Side-chain edits in a nanobody designed against Cas2

The target was the bacterial CRISPR-associated endoribonuclease Cas2.

Target sequence: MARRRHLIAYDIADERRLRRVVKVMESYGERLQYSVFLCDMSPGGLARWRSEILDVIDLSVDSVVVIDVGSPGQEDLTVIGAPRTLPRSGAMIV

Starting nanobody, numbered sequentially along the chain: QVQLQESGGGLVQAGGSLRLSCAVSGSVSNIDLMGWYRQAPGKQREFVASIISSGKKQYRDSVKGRFTISRDNAKNTVYLQMNSLKPEDTAVYYCNAQFLDLGGGPTLKNYWGQGTQVTVSS

Here is the predicted structure of the unmutated complex.
Amino acid sequence: MARRRHLIAYDIADERRLRRVVKVMESYGERLQYSVFLCDMSPGGLARWRSEILDVIDLSVDSVVVIDVGSPGQEDLTVIGAPRTLPRSGAMIV
Amino acid sequence: QVQLQESGGGLVQAGGSLRLSCAVSGSVSNIDLMGWYRQAPGKQREFVASIISSGKKQYRDSVKGRFTISRDNAKNTVYLQMNSLKPEDTAVYYCNAQFLDLGGGPTLKNYWGQGTQVTVSS
């Protein structure tokens, strides 16, 4: 299945869980902001990512927002200011 | 097409027990997260308990030791056993199910039930 691009933002209340969440996010995508990643995932990749995240976070105090933004490179994404590296589209000039 | 139906709410005296049920119907398999949330009048909806497909359970601190979440995968049903109920547990309880939908639309789905009232009198 083709990969879809996901914008993922999180708010993790504990520093140890935060470090674990960041390690998960780094294996799936590129950081856009302190707590925001852009991840290109197939359906299988999304399922693995979700299983890993659910195993780490505390649903009572943590939150993770997931937005499917479509096929990689088809989204209307603009970076104002310092350039950011995008998944597989690292040649993109802002 | 996917529906969540809560049942088991009602009026109970403090110290009593209730068992909530939430049945998931429709074209869905391998629900990987089921949980319970609650909302009292004038307050925000708050997490109560969850169970993921691995069997890992989480609870809000204020209900830990009193409430037990469980699931019956054959019936696609999640339960919340509520013991030692207190007046502060009074709320509408909502069932939540999340799963990966392989059907061609957005791949992550998040469904809520309509809620069941729990009232604990002092």

None of these binders was made or assayed, and all structures and binding effects were predicted by computation.

Relative to the starting design, Q58F seemed in the predictions to favor complex formation. In the binder's CDR2, Q58 had hydrogen-bonded to the backbone of target I57 and L59, whereas the phenylalanine lay against target D58 and L59. Nonpolar contact was apparently worth more here, even though binder L33 and K56 also lost their contacts. This variant became the template, the best design so far and the basis for further edits.

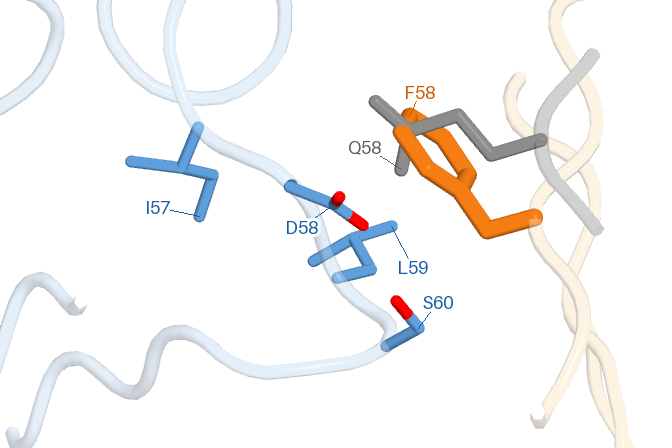
Q58F beside target I57, D58, L59 and S60, with the old side chain gray, the new one orange and target residues blue. Only one of the repeated predictions is pictured each time, with dashes for its possible hydrogen bonds; a bond that most other predictions lack is treated as absent in the text.

The binder with I52P was expected to bind about as avidly as the template. This CDR2 position exchanged target L54 for L59, while contact with target P43 passed from binder P106 to T107. The exchanges may have offset each other, and the template was retained.

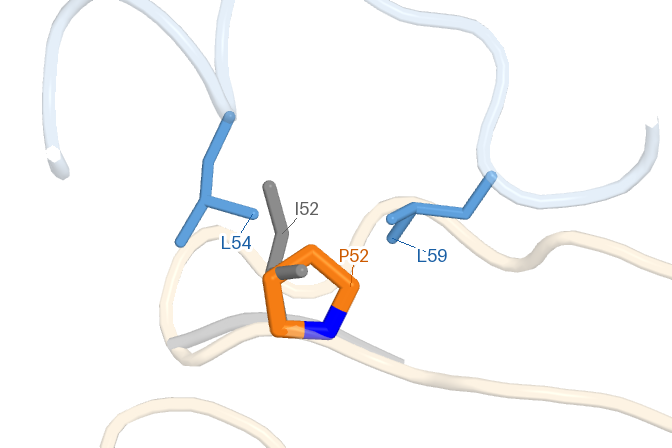
I52P with target L54 and L59.

The computed verdict on Q98K was greatly reduced binding. Binder Q98, in CDR3, had formed a hydrogen bond with target R50. The variant could not be placed reliably on the target, so its contacts were unknown, but lysine cannot accept such a bond and might repel the arginine. The edit was discarded.

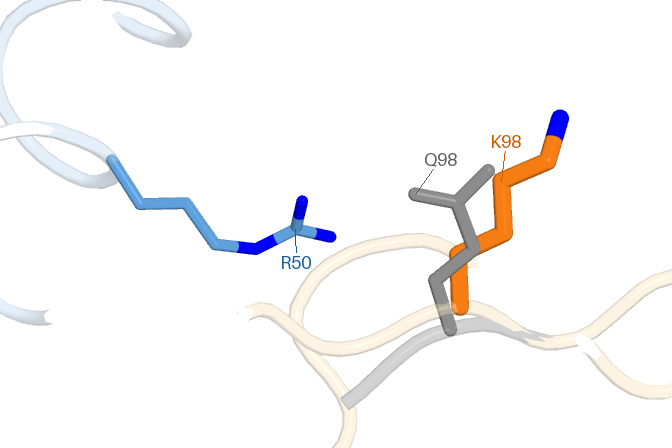
Q98K, superimposed on the template's pose, with target R50.

All told, the T107D+L108Y variant was predicted to bind more weakly. In CDR3, T107 had grazed target D68, and the aspartate found no stable partner. Binder L108 had rested on target R50 and V66, whereas the tyrosine met L46 and R50. Binder D32 gained contact with target L54, but Q98 lost its hydrogen bond to R50. That loss may have mattered, although neither edit could be blamed individually, and both were dropped.

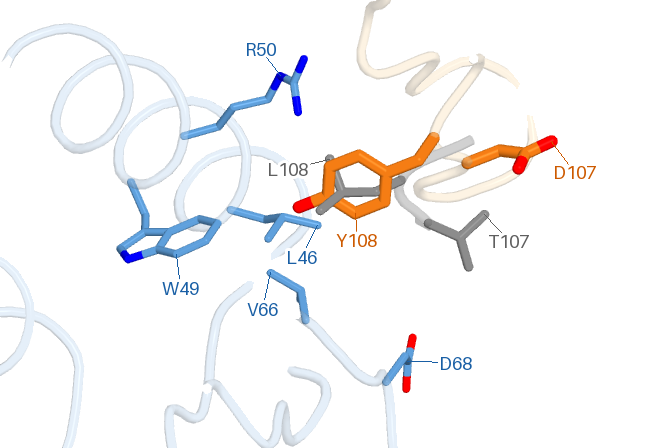
T107D+L108Y with target L46, W49, R50, V66 and D68.

T107W was entered as a large predicted improvement on the template. Where threonine had scarcely reached the target, tryptophan spread over target R4, S42, P43 and L46, and binder P106 shifted from target P43 to D68. The broad indole ring probably suited a patch offering proline, leucine and the long side chain of an arginine. This variant became the template.

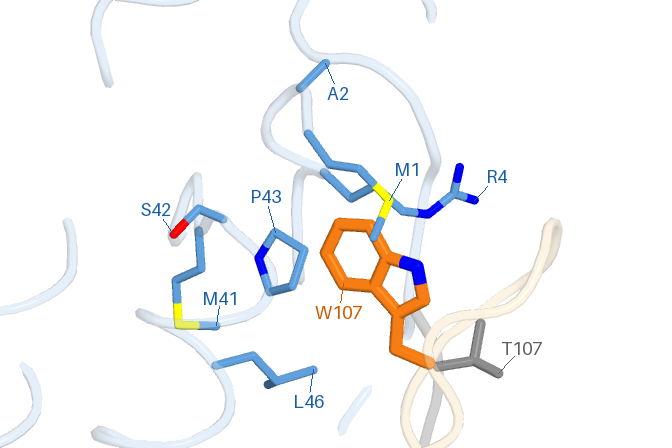
T107W with target residues including R4, S42, P43 and L46.

After S50Y, the binder showed a loss in modelled affinity. Binder S50, in CDR2, had only brushed target L59. Tyrosine pressed against that leucine, but the binder's framework residue F47 lost contact with it, suggesting that the added bulk displaced an existing interaction. Serine was kept.

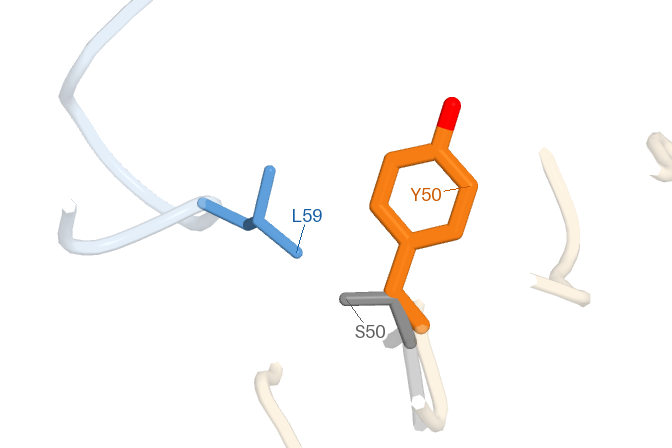
S50Y with target L59.

Relative to the template, F58Q+W107S was predicted to strongly disfavor complex formation. Glutamine recovered its hydrogen bonds to the backbone of target I57 and L59 and still touched D58 and L59, while binder K56 again bonded to the backbone of target D55. Serine, however, kept only a faint contact with target L46, which binder L108 now also reached. The restored polar bonds evidently could not make up for removing both aromatic rings, and the template stood.

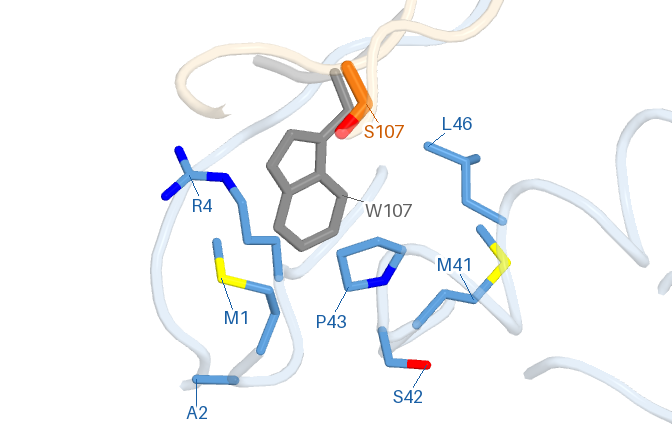
W107S with target residues including R4, S42, P43 and L46.

The binder with W107I+L108M was expected to bind less avidly than the template. Isoleucine held target P43 and L46 but not R4 or S42, and binder P106 left target D68. Methionine preserved the contacts with target R50 and V66 and added L46. The smaller footprint at binder position 107 seemed the likelier cause, though this variant could not separate the edits. Neither was kept.

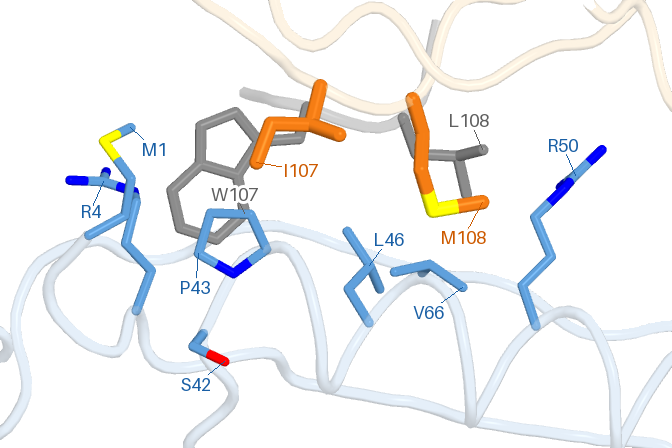
W107I+L108M with target residues including R4, S42, P43, L46, R50 and V66.

The verdict on S50L was a steep fall in predicted binding. Unlike serine, leucine packed against target L54 and L59, and the surrounding interface rearranged. Binder K56 gained a salt bridge to target D55, W107 reached target R3, and F58 moved from target D58 to L54, while binder F47 and L100 lost target S60 and L46, respectively. As with tyrosine, a larger side chain here appeared to disturb its neighbors, and the edit was rejected.

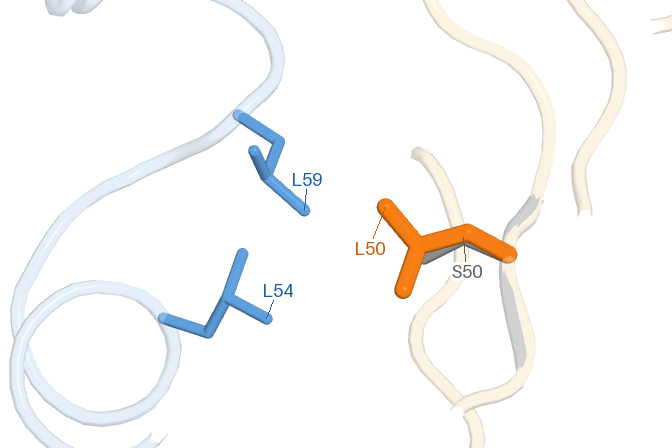
S50L with target L54 and L59, the earlier binder superimposed on the new pose.

Overall, the L100Y+G105R variant bound more weakly in the predictions. In CDR3, L100 had covered target L46, A47 and R50, and tyrosine gave up R50. Arginine made fuller contact with target R4 than glycine had, but brought like charges together. Binder L102 gained target M1, while P106 lost target D68 and L108 lost target V66. Either edit could have been responsible, and neither was carried forward.

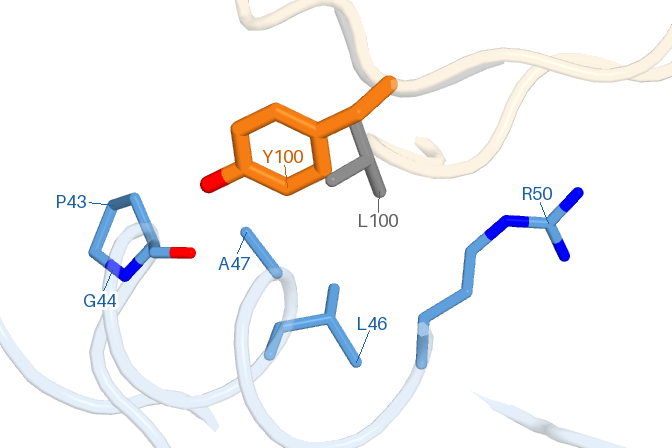
L100Y with target P43, G44, L46, A47 and R50.

L102F+G105L registered as a computed improvement on the template. Phenylalanine lay against target P43, as leucine had, and the new L105 settled against target R4, which glycine had hardly reached. Binder P106 lost target D68. An uncharged side chain may have exploited the arginine's aliphatic stem without repulsion, or the ring may have fitted the proline better. The credit could not be divided, and both CDR3 edits entered the template.

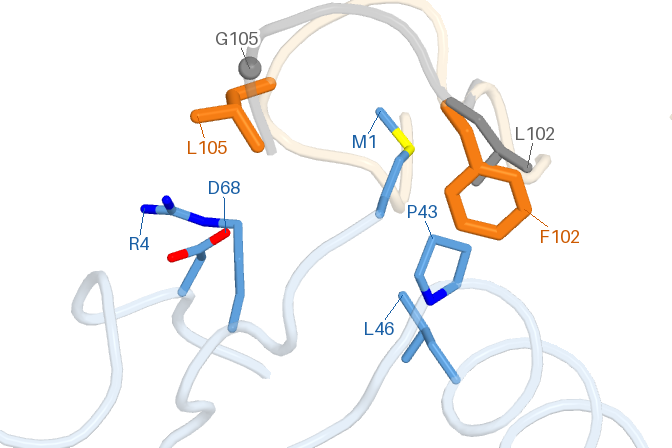
L102F+G105L with target M1, R4, P43, L46 and D68.

After D32W, the binder showed a large loss in predicted affinity. In CDR1, D32 had formed a salt bridge with target R50 and lain against R50 and L54. No dependable binding geometry emerged for the variant, so the lost charge and added bulk were only plausible explanations. Aspartate was retained.

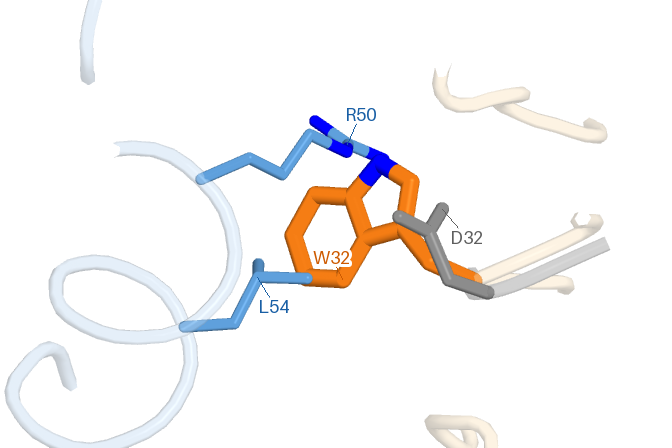
D32W, superimposed on the template's pose, with target R50 and L54.

Compared with the template, D32E+F102L appeared to disfavor the modelled complex. Glutamate maintained the salt bridge to target R50 but lost the packing against R50 and L54. Leucine still met target P43, while binder W107 lost a contact it had in the template with target H6. The longer acid may have fitted less closely, or the missing ring may have mattered. Both edits were set aside.

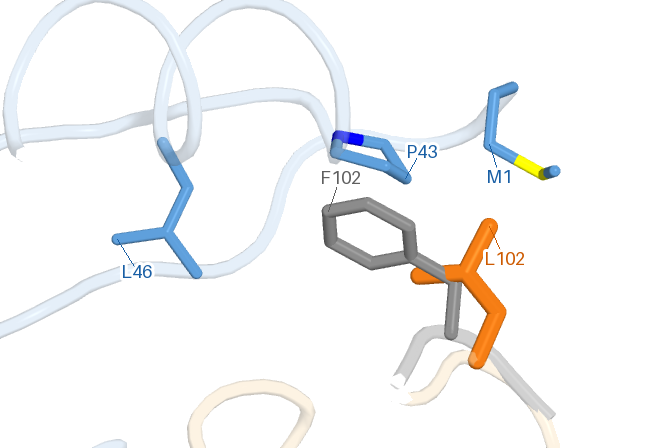
F102L with target M1, P43 and L46.

The binder with I52V+L105Y was expected to bind roughly as avidly as the template, which was left unchanged. Valine only skimmed target L54 and L59, where isoleucine had rested on L54, and tyrosine took over the leucine's contact with target R4. Both positions seemed tolerant, although opposing effects could have cancelled.

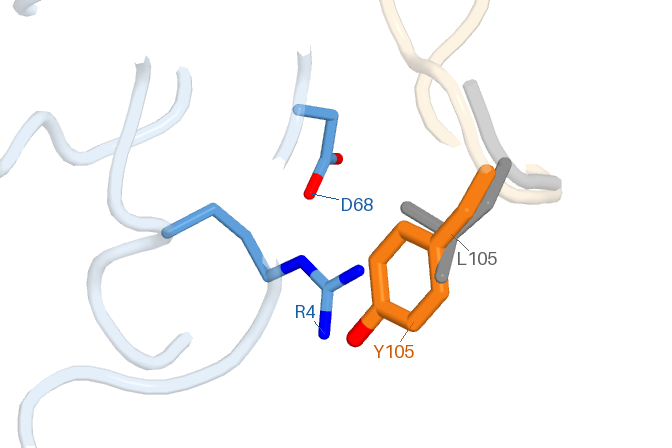
L105Y with target R4 and D68.

For Q98Y, the predicted verdict was sharply reduced binding. Tyrosine made only glancing contact with target R50, without the hydrogen bond, and binder W107 lost target H6. Together with Q98K, this suggested that the site needed a hydrogen-bond acceptor of modest size. Glutamine stayed.

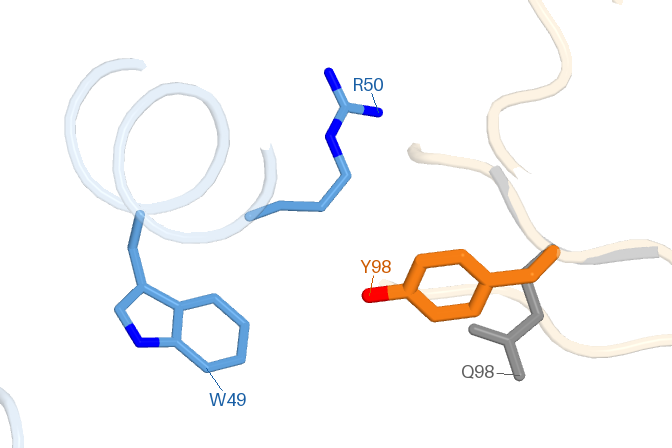
Q98Y with target W49 and R50.

On balance, the L100Y variant was computed to bind more weakly. Tyrosine retained target A47 but surrendered the leucine's contacts with L46 and R50, so a compact aliphatic side chain probably fitted this helix better. The edit was not kept, and it may also have contributed to the decline with L100Y+G105R.

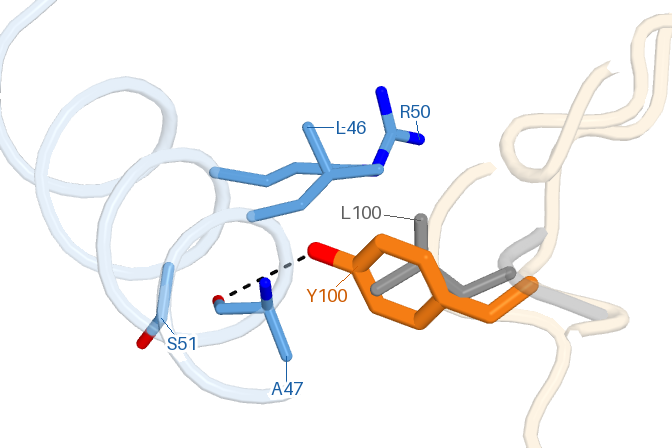
L100Y with target L46, A47, R50 and S51.

D32S was entered as a predicted regression from the template. Serine hydrogen-bonded to target R50, but the salt bridge and the packing against R50 and L54 disappeared. A neutral hydrogen bond was apparently an incomplete substitute, and D32 remained.

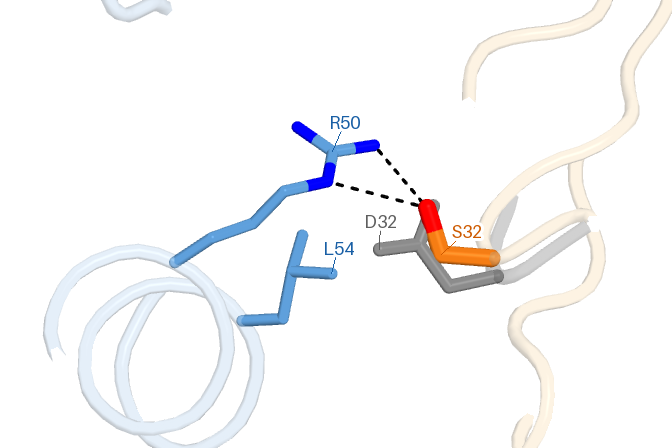
D32S with target R50 and L54.

After L108M, the binder showed approximate parity with the template in modelled affinity. Methionine kept target V66 and traded R50 for L46 and W49, apparently an even exchange. The edit was not adopted, but its neutrality pointed to W107I as the likely liability in W107I+L108M.

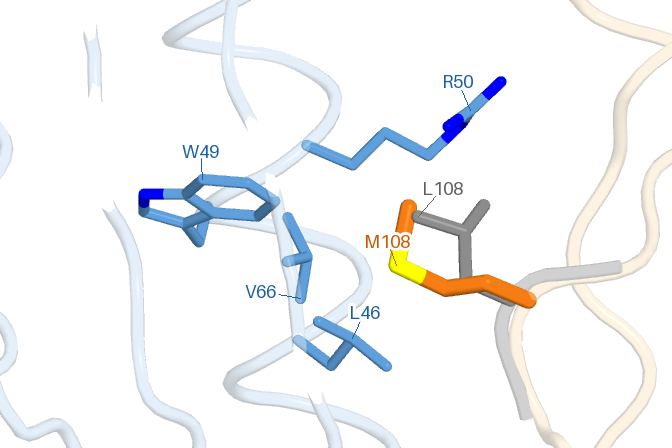
L108M with target L46, W49, R50 and V66.

The best design overall carried Q58F+L102F+G105L+T107W. It was predicted to bind far better than the starting nanobody, with a confidently modelled interface.

Final sequence: QVQLQESGGGLVQAGGSLRLSCAVSGSVSNIDLMGWYRQAPGKQREFVASIISSGKKFYRDSVKGRFTISRDNAKNTVYLQMNSLKPEDTAVYYCNAQFLDFGGLPWLKNYWGQGTQVTVSS

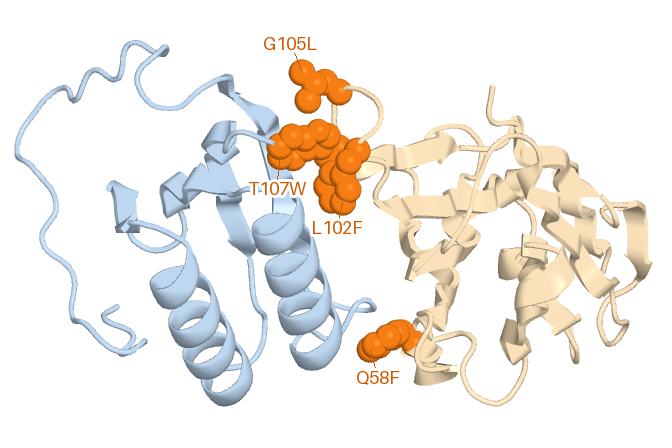
The whole final complex, with the target pale blue, the binder pale orange and side chains that differ from the start as orange spheres.

The predictions favored a binder that combined polar recognition of target R50 with nonpolar packing around it. That arginine was best served by aspartate at binder position 32 and glutamine at 98. The clearest gains came from tryptophan at 107, which in the final design covered target R4, H6, S42, P43 and L46, and from phenylalanine at 58, against target D58 and L59. Binder F102 and L105, facing target P43 and R4, were favored as a pair. Leucine was preferred to tyrosine at 100, leucine or methionine served at 108, and position 52 accepted some variation.

The predictions argued against replacing binder D32 or Q98, shrinking W107, or putting a bulky residue in place of S50, even when that created new contacts. Placing like charges near target R4 or D68 also looked unpromising, although those edits were examined only in combination with others.